# Designing a minibinder against histone H1

A surface crowded with lysine and arginine poses a chemical problem: it attracts acidic partners, but its charges are flexible and well solvated, so a binder must also fit the small uncharged patches between them. The target here was histone H1 from Percomorphaceae, where the site combined helical surface with a lysine-rich loop.

Target sequence: MAEVAPAPAPAPAKAAKKKSTKPKKAGPSVSELIVKTVAASKERNGVSAAALKKALAAGGYDVDKNKARVKTAIKSLVAKGTLVQTKGIGASGSFKMTPLSSRCKQTGL

Starting minibinder, 91 residues: SNRRMVRIFRRVMDRIYPRAIRRLGDARLVRRLRRRINNVLDDAEYYEGFTADHLADYIFDAAEEILSERQFDMVEDIFVDGIAEAIVAAN

Structure prediction before any mutation:
Amino acid sequence: MAEVAPAPAPAPAKAAKKKSTKPKKAGPSVSELIVKTVAASKERNGVSAAALKKALAAGGYDVDKNKARVKTAIKSLVAKGTLVQTKGIGASGSFKMTPLSSRCKQTGL
Amino acid sequence: SNRRMVRIFRRVMDRIYPRAIRRLGDARLVRRLRRRINNVLDDAEYYEGFTADHLADYIFDAAEEILSERQFDMVEDIFVDGIAEAIVAAN
């Protein structure tokens, strides 16, 4: 008498939608953290990439796991004109806030 | 809408893949990477409140799932440069 009811589940359907793998717009983005760090700096020559990474890590951001994301954020912020690169090449230099506040608009109010 | 943002990223990624093939020497690996990233791009069209920064993060996730740490290091600069360009263009 067979009392086993073997009903192995079929292979997972490829059409199933899943999206909860990474942060869901919660908390500040790395771009926002970078801007806060650079804006708070008292260094006249800007904040080095190394100092920036240390500050992000001190704030709880996993810089080692997210190296490319940090580099990408820095490059996009410089290309947008939010940061000015004072020394170095690409995401390896030093950065400071653009003298004119253009985060929302280029001109004042 | 997300369609414009996704189109911009798709165009940028299409310029990245040939360079990635040259750096990695493995067209099959890059085709698998392209397929995974295309799934991310297709899904992104339907997310509400999705930004270019979110999409960039998901693309990096996909690349790190397919590529080993060494392989990703070989193409990191190409990805960083292109994705940063896409973020600026999408805004």
């Amino acid at each position: 008498m067979a009392e086993v009811a073997p009903a192995p589940a079929p292979a997972p359907a490829k059409a199933a939608k899943k999206k909860s793998t990474k942060p869901k717009k919660a908390g500040p983005s790395v771009s926002e953290l970078i801007v806060k760090t650079v804006a708070a700096s008292k260094e006249r020559n800007g904040v080095s990439a190394a100092a920036l990474k240390k500050a992000l890590a001190a704030g709880g951001y996993d810089v080692d796991k997210n190296k490319a994301r940090v580099k990408t954020a820095i490059k996009s912020l410089v290309a947008k004109g939010t940061l000015v690169q004072t020394k170095g090449i690409g995401a390896s230099g030093s950065f400071k806030m653009t003298p004119l506040s253009s985060r929302c608009k280029q001109t004042g109010l | 809408s997300n369609r414009r943002m996704v189109r911009i990223f798709r165009r940028v990624m299409d310029r990245i893949y040939p360079r990635a093939i040259r750096r990695l020497g493995d067209a099959r690996l890059v085709r698998r990477l392209r397929r995974r990233i295309n799934n991310v791009l297709d899904d992104a069209e339907y997310y509400e409140g999705f930004t270019a920064d979110h999409l960039a993060d998901y693309i990096f996730d996909a690349a790190e799932e397919i590529l080993s740490e060494r392989q990703f290091d070989m193409v990191e600069d190409i990805f960083v440069d292109g994705i940063a360009e896409a973020i600026v263009a999408a805004n």

All structures and changes in binding described here were computed, not measured. Each step made substitutions in the binder and compared the result with the incumbent, the best design up to that point.

## 1. Y58P

Y58P, in binder helix 3, left predicted binding essentially unchanged. The tyrosine had only grazed target P23, and proline made no lasting contact. Proline often disrupts helices, but no cost was apparent, and the starting design remained the incumbent.

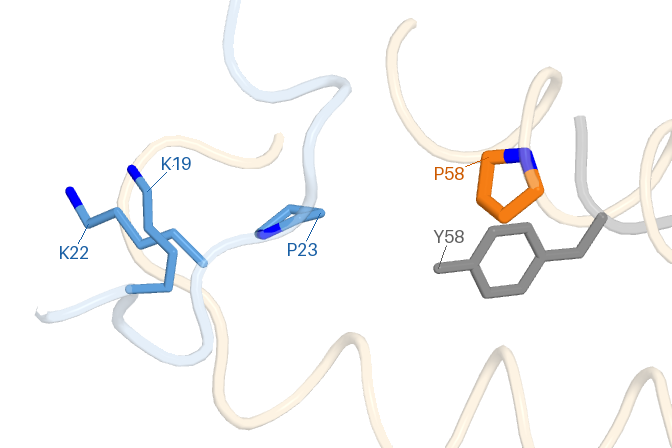
Y58P near target K19, K22 and P23, with the old side chain gray, the new one orange and target residues blue. Throughout, dashed lines are the polar contacts of just the one model drawn; the text follows the consensus of the predictions, so the two can differ.

## 2. Y47F, D57L, Y58F and D61S

With Y47F, D57L, Y58F and D61S together, the binder was predicted to bind far more weakly, and the variant was dropped. It could not be placed reliably on the target. The tyrosines had been marginal contacts, whereas D57 and D61 in helix 3 had formed salt bridges with target R69. Removing both charges was a plausible cause, though neither loss was isolated.

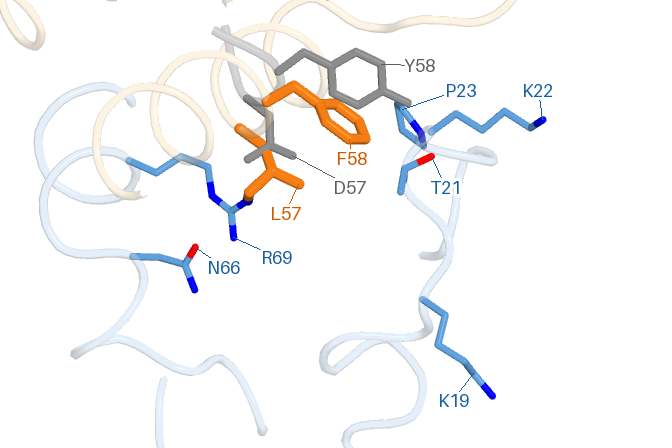
D57L and Y58F with target K22, P23, N66 and R69.

## 3. E76Y

E76Y, in helix 4, was predicted to weaken binding sharply and was rejected. The glutamate had rested against target A68 and K71 and paired with the lysine's charge. Tyrosine offered bulk without that charge, though with no dependable model of the complex, the explanation remained an inference.

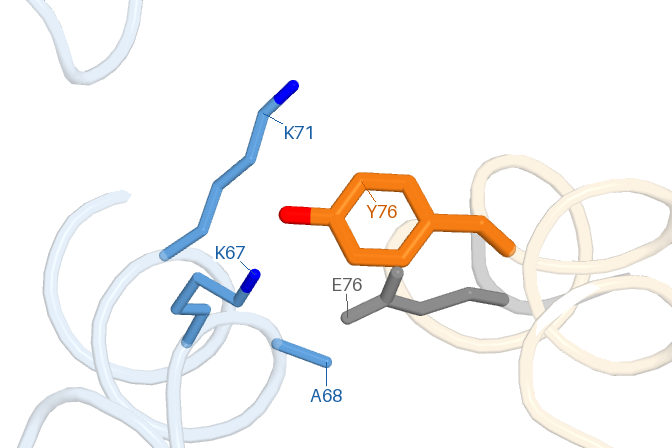
E76Y beside target K67, A68 and K71.

## 4. Y47D

Predicted binding held level with Y47D. This binder loop position gave up a faint contact with target K18, and the aspartate found no stable partner despite the nearby lysines. The incumbent stayed.

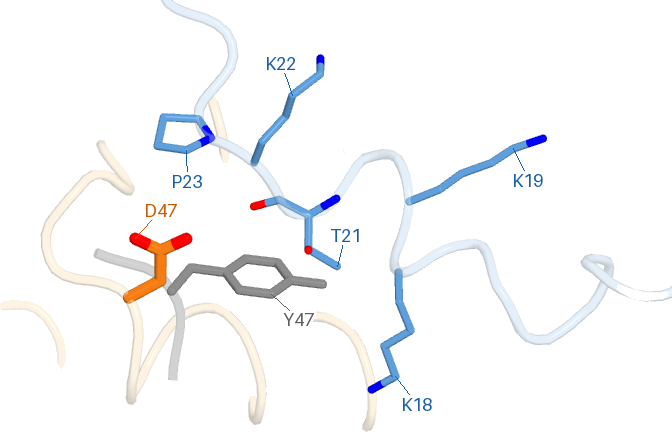
Y47D near target K18, K19, K22 and P23.

## 5. N38D, F60L, E69K and I83L

Combining N38D, F60L, E69K and I83L made no appreciable difference to predicted binding, and none was kept. L60 retained the phenylalanine's packing on target A68 and R69 but lost T72, which L83 now only brushed. Binder position 38 stayed clear of the interface, while the binder's new K69 approached the like charge of target K67. New packing between binder Y46 and target K18 may have offset these drawbacks.

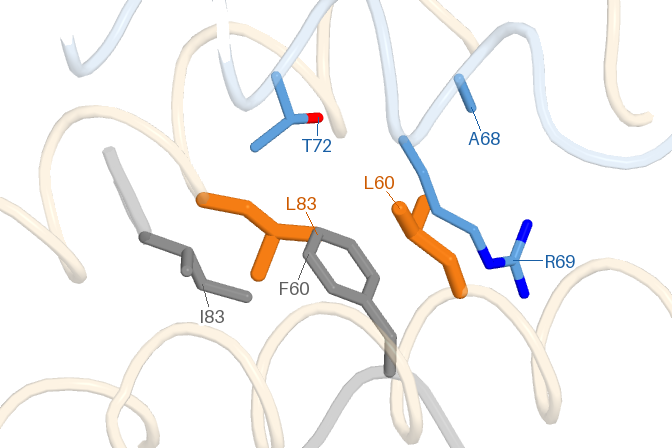
F60L and I83L against target A68, R69 and T72.

## 6. F60H, F72M, A84E and N91A

The variant carrying F60H, F72M, A84E and N91A was predicted to bind about as tightly as the incumbent, which stayed. H60 hydrogen-bonded to target T72, E84 added a salt bridge with target K75, and A91 packed on target K80. However, M72 had less contact with target A68 than the phenylalanine had, and the binder shifted, losing the bridge from its E64 to target R69. Gains and losses apparently cancelled.

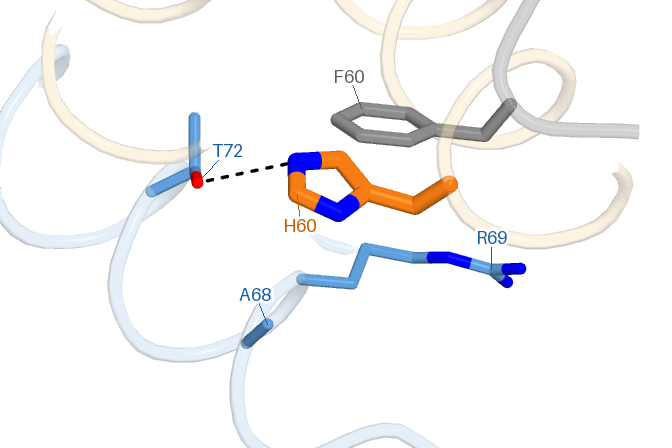
F60H with target A68, R69 and T72.

## 7. V88T

V88T was neutral for predicted binding and was not retained. Valine, late in helix 4, had lain against target S76, while the similarly shaped threonine met A79 and K80. This edge of the interface seemed to tolerate a hydroxyl.

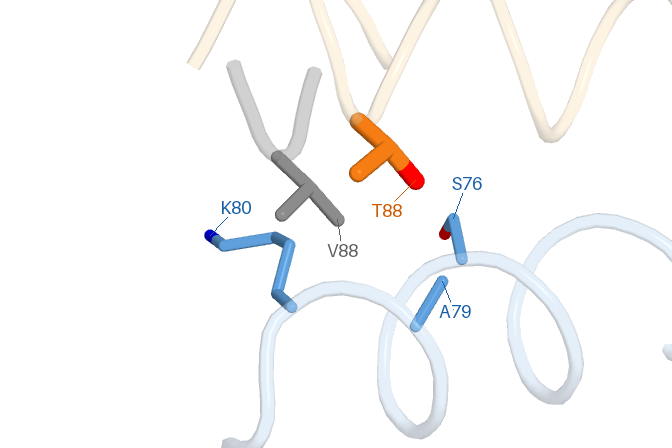
V88T near target S76, A79 and K80.

## 8. D57E

D57E produced no clear change in predicted binding, leaving the incumbent in place. Aspartate had engaged target R69 through packing, a salt bridge and a backbone hydrogen bond. The longer glutamate instead hydrogen-bonded to the backbone of target V30, so those particular R69 contacts appeared replaceable.

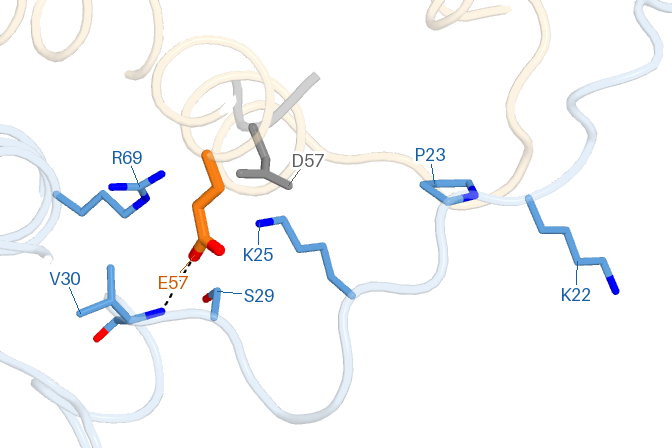
D57E among target K25, S29, V30 and R69.

## 9. D57F

With D57F, the binder was predicted to bind much more weakly, and the substitution was discarded. Phenylalanine preserved the packing and backbone hydrogen bond with target R69 but could not form the salt bridge, and binder V80 lost touch with target K75. Since glutamate had managed without that bridge, the likelier problem was losing negative charge in a basic region, adding a bulky ring, or both.

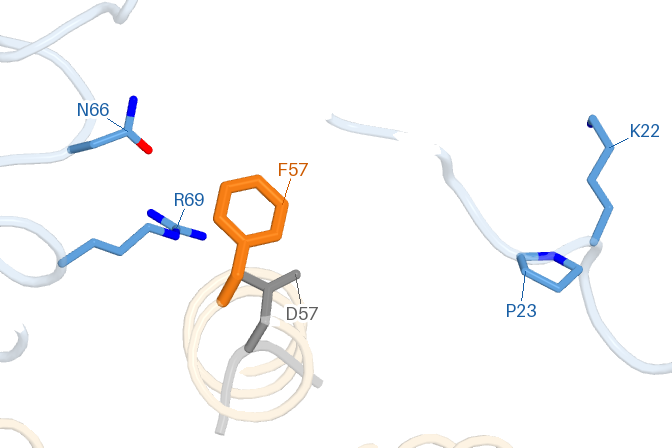
D57F with target K22, P23, N66 and R69.

## 10. I83V

Shortening a helix 4 side chain with I83V left predicted binding where it was. Valine still packed on target T72, suggesting that isoleucine's extra carbon contributed little. The incumbent kept I83.

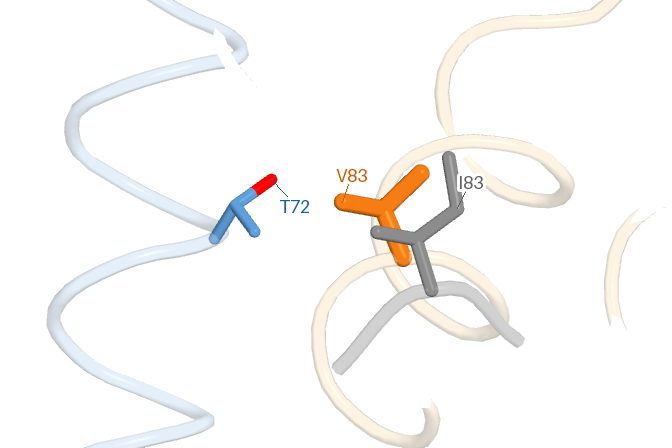
I83V against target T72.

## 11. Y46E, Y47E, H54Q and Y58D

Y46E, Y47E, H54Q and Y58D together were predicted to bind no more tightly or weakly than the incumbent, and were set aside. The binder shifted, D58 formed a salt bridge with target K24, and position 54 traded packing on K25 for a glancing contact with K24. Neither glutamate found a steady partner, so extra acidity near the target's loop was evidently not enough.

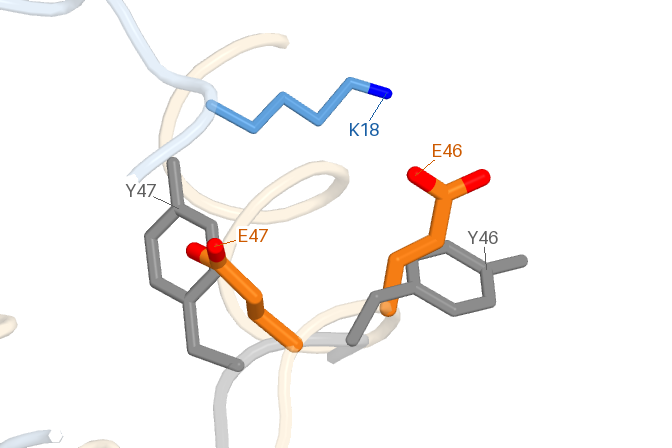
Y47E and Y46E near target K18, with the old binder laid onto the new pose.

## 12. H54Y, F60Y, V80Y and D81Y

The substitutions H54Y, F60Y, V80Y and D81Y brought a large predicted loss of binding and were not adopted. No trustworthy arrangement of the complex emerged. Binder V80 had nestled among target A68, K71, T72 and K75, where a ring might not fit, and D81 had paired with K75. No single substitution could be blamed.

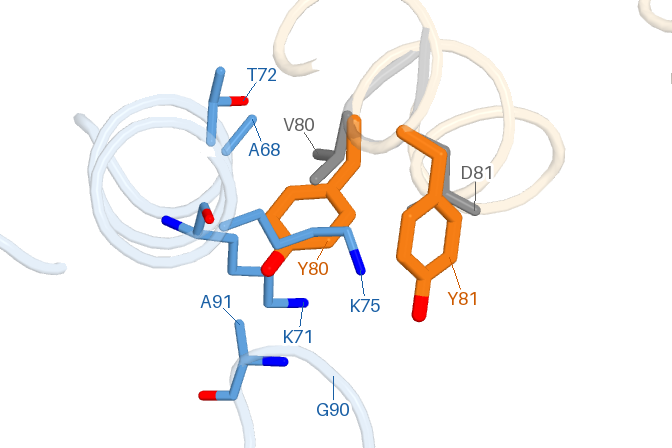
V80Y and D81Y near target A68, K71, T72 and K75, with the variant laid onto the earlier design's pose.

## 13. E76W

The E76W variant was predicted to bind far more weakly, so the glutamate stayed. Tryptophan still packed on target A68 and K71, but the salt bridge was gone, as was the backbone hydrogen bond between binder D57 and target R69. Together with E76Y, this suggested that aromatic surface could not replace the carboxylate here.

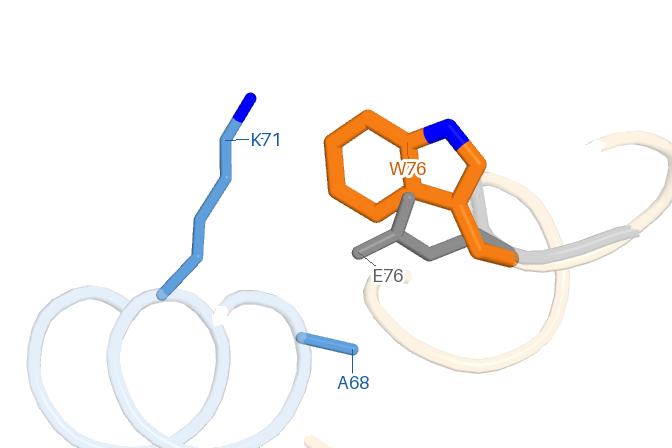
E76W with target A68 and K71, with the old binder laid onto the new pose.

## 14. F60Y

With F60Y alone, the binder was predicted to bind more tightly, and it became the incumbent. The helix 3 ring kept its packing on target A68, R69 and T72 and gained a hydrogen bond to T72, although binder H54 and V80 each lost some contact. The leucine and histidine variants had both given up packing on T72, amid other substitutions. Tyrosine probably helped by supplying packing and a hydrogen bond together.

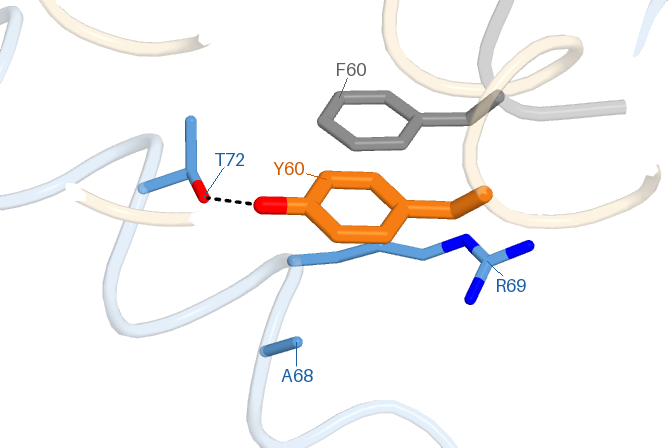
F60Y against target A68, R69 and T72.

## 15. Y46N, D53N, E64P and I83W

Adding Y46N, D53N, E64P and I83W to the new incumbent was predicted to weaken binding greatly, and all were dropped. In a shifted pose, N53 packed on target S31, but position 46 lost target K17, P64 lost the salt bridge to target R69, and W83 scarcely reached target T72. A proline in helix 3, an oversized tryptophan or reduced negative charge could each have contributed.

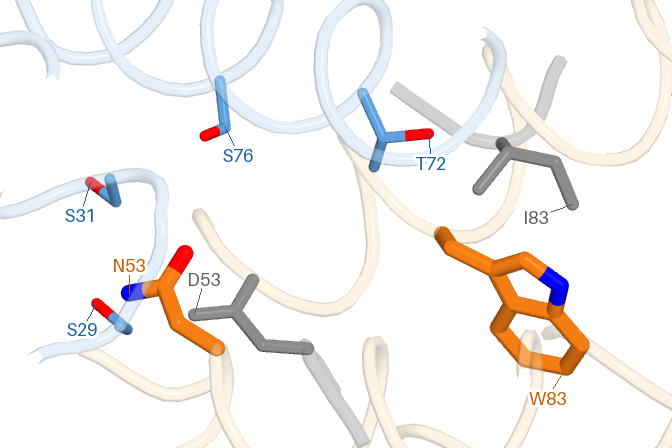
D53N and I83W with target S29, S31, T72 and S76.

## 16. R3Y, Y47D, F50M and E64Q

R3Y, Y47D, F50M and E64Q gave a design predicted to bind more tightly, and it took over as incumbent, with Y60 retained. Position 47 exchanged packing on target S20 and K22 for a salt bridge with K24. M50 lost the phenylalanine's contact with K22, and position 3 remained outside the interface. Target R69 lost its bridges to binder positions 61 and 64 but gained one with binder D53, while Q64 lightly touched target K65.

The rearranged charge pairs may explain the gain. Y47D alone had been neutral in the starting design, however, and no individual substitution could be credited.

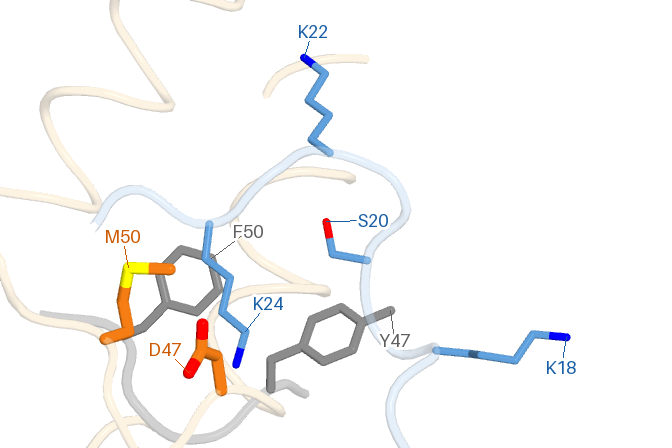
Y47D and F50M near target K18, S20, K22 and K24.

## 17. H54K, Q64N, E76L and V80D

Predicted binding fell steeply with H54K, Q64N, E76L and V80D, and the incumbent stood. The complex could not be modelled with confidence. Q64 had contributed little contact, but H54K put a positive charge where histidine had met target K25, E76L removed the partner of target K71, and V80D charged a residue that had packed on target A68 and K71. Any of these could have hurt.

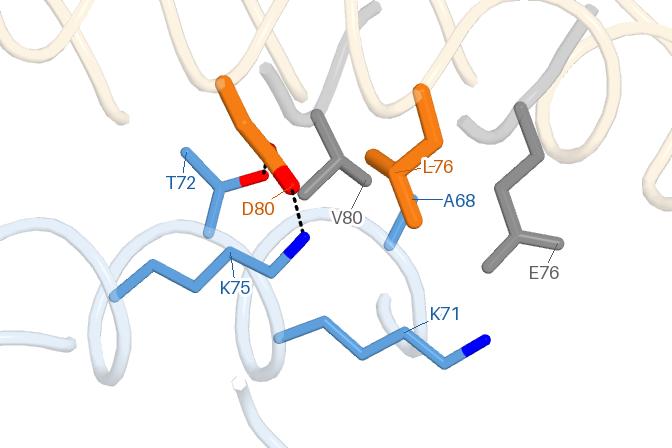
V80D and E76L with target A68, K71, T72 and K75.

## What the target asked of a binder

The best design came from step 16 and carried R3Y, Y47D, F50M, F60Y and E64Q. It was predicted to bind far more tightly than the start, with a confidently modelled interface.

Final sequence: SNYRMVRIFRRVMDRIYPRAIRRLGDARLVRRLRRRINNVLDDAEYDEGMTADHLADYIYDAAQEILSERQFDMVEDIFVDGIAEAIVAAN

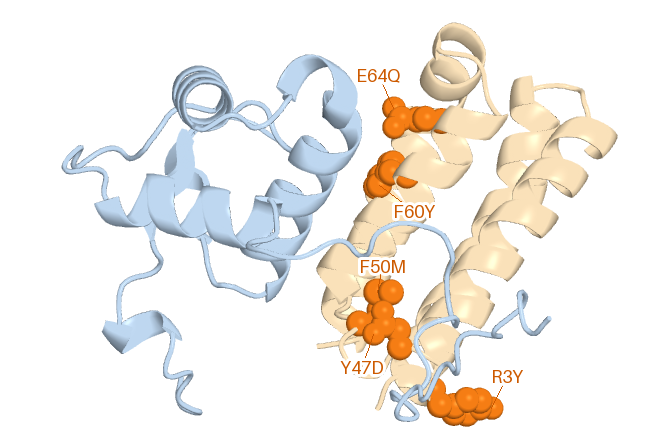
The final complex, with the target pale blue, the binder pale orange and side chains that differ from the start as orange spheres.

The predictions favored a packed center surrounded by acidic residues. On the binder, Y60 covered target A68, R69 and T72 and hydrogen-bonded to T72, making F60Y the only substitution to improve predicted binding alone. Compact hydrophobic side chains at binder positions 80, 83, 84, 87 and 88 followed the target helix from A68 to K80, with valine tolerated at 83 and threonine at 88.

Around that center, binder D53 and D57 paired with target R69, E76 with K71, and D81 with K75. Along the target's loop, binder D47 paired with K24 and D61 with K25, while Y58 hydrogen-bonded to the backbone of P23 and K25.

The clearest things to avoid, by these predictions, were aromatic replacements for the acids at binder positions 57 and 76. Bulk or charge at 80 and tryptophan at 83 were also suspect, though tested only in combination. Adding acids without a well-placed partner brought no predicted benefit.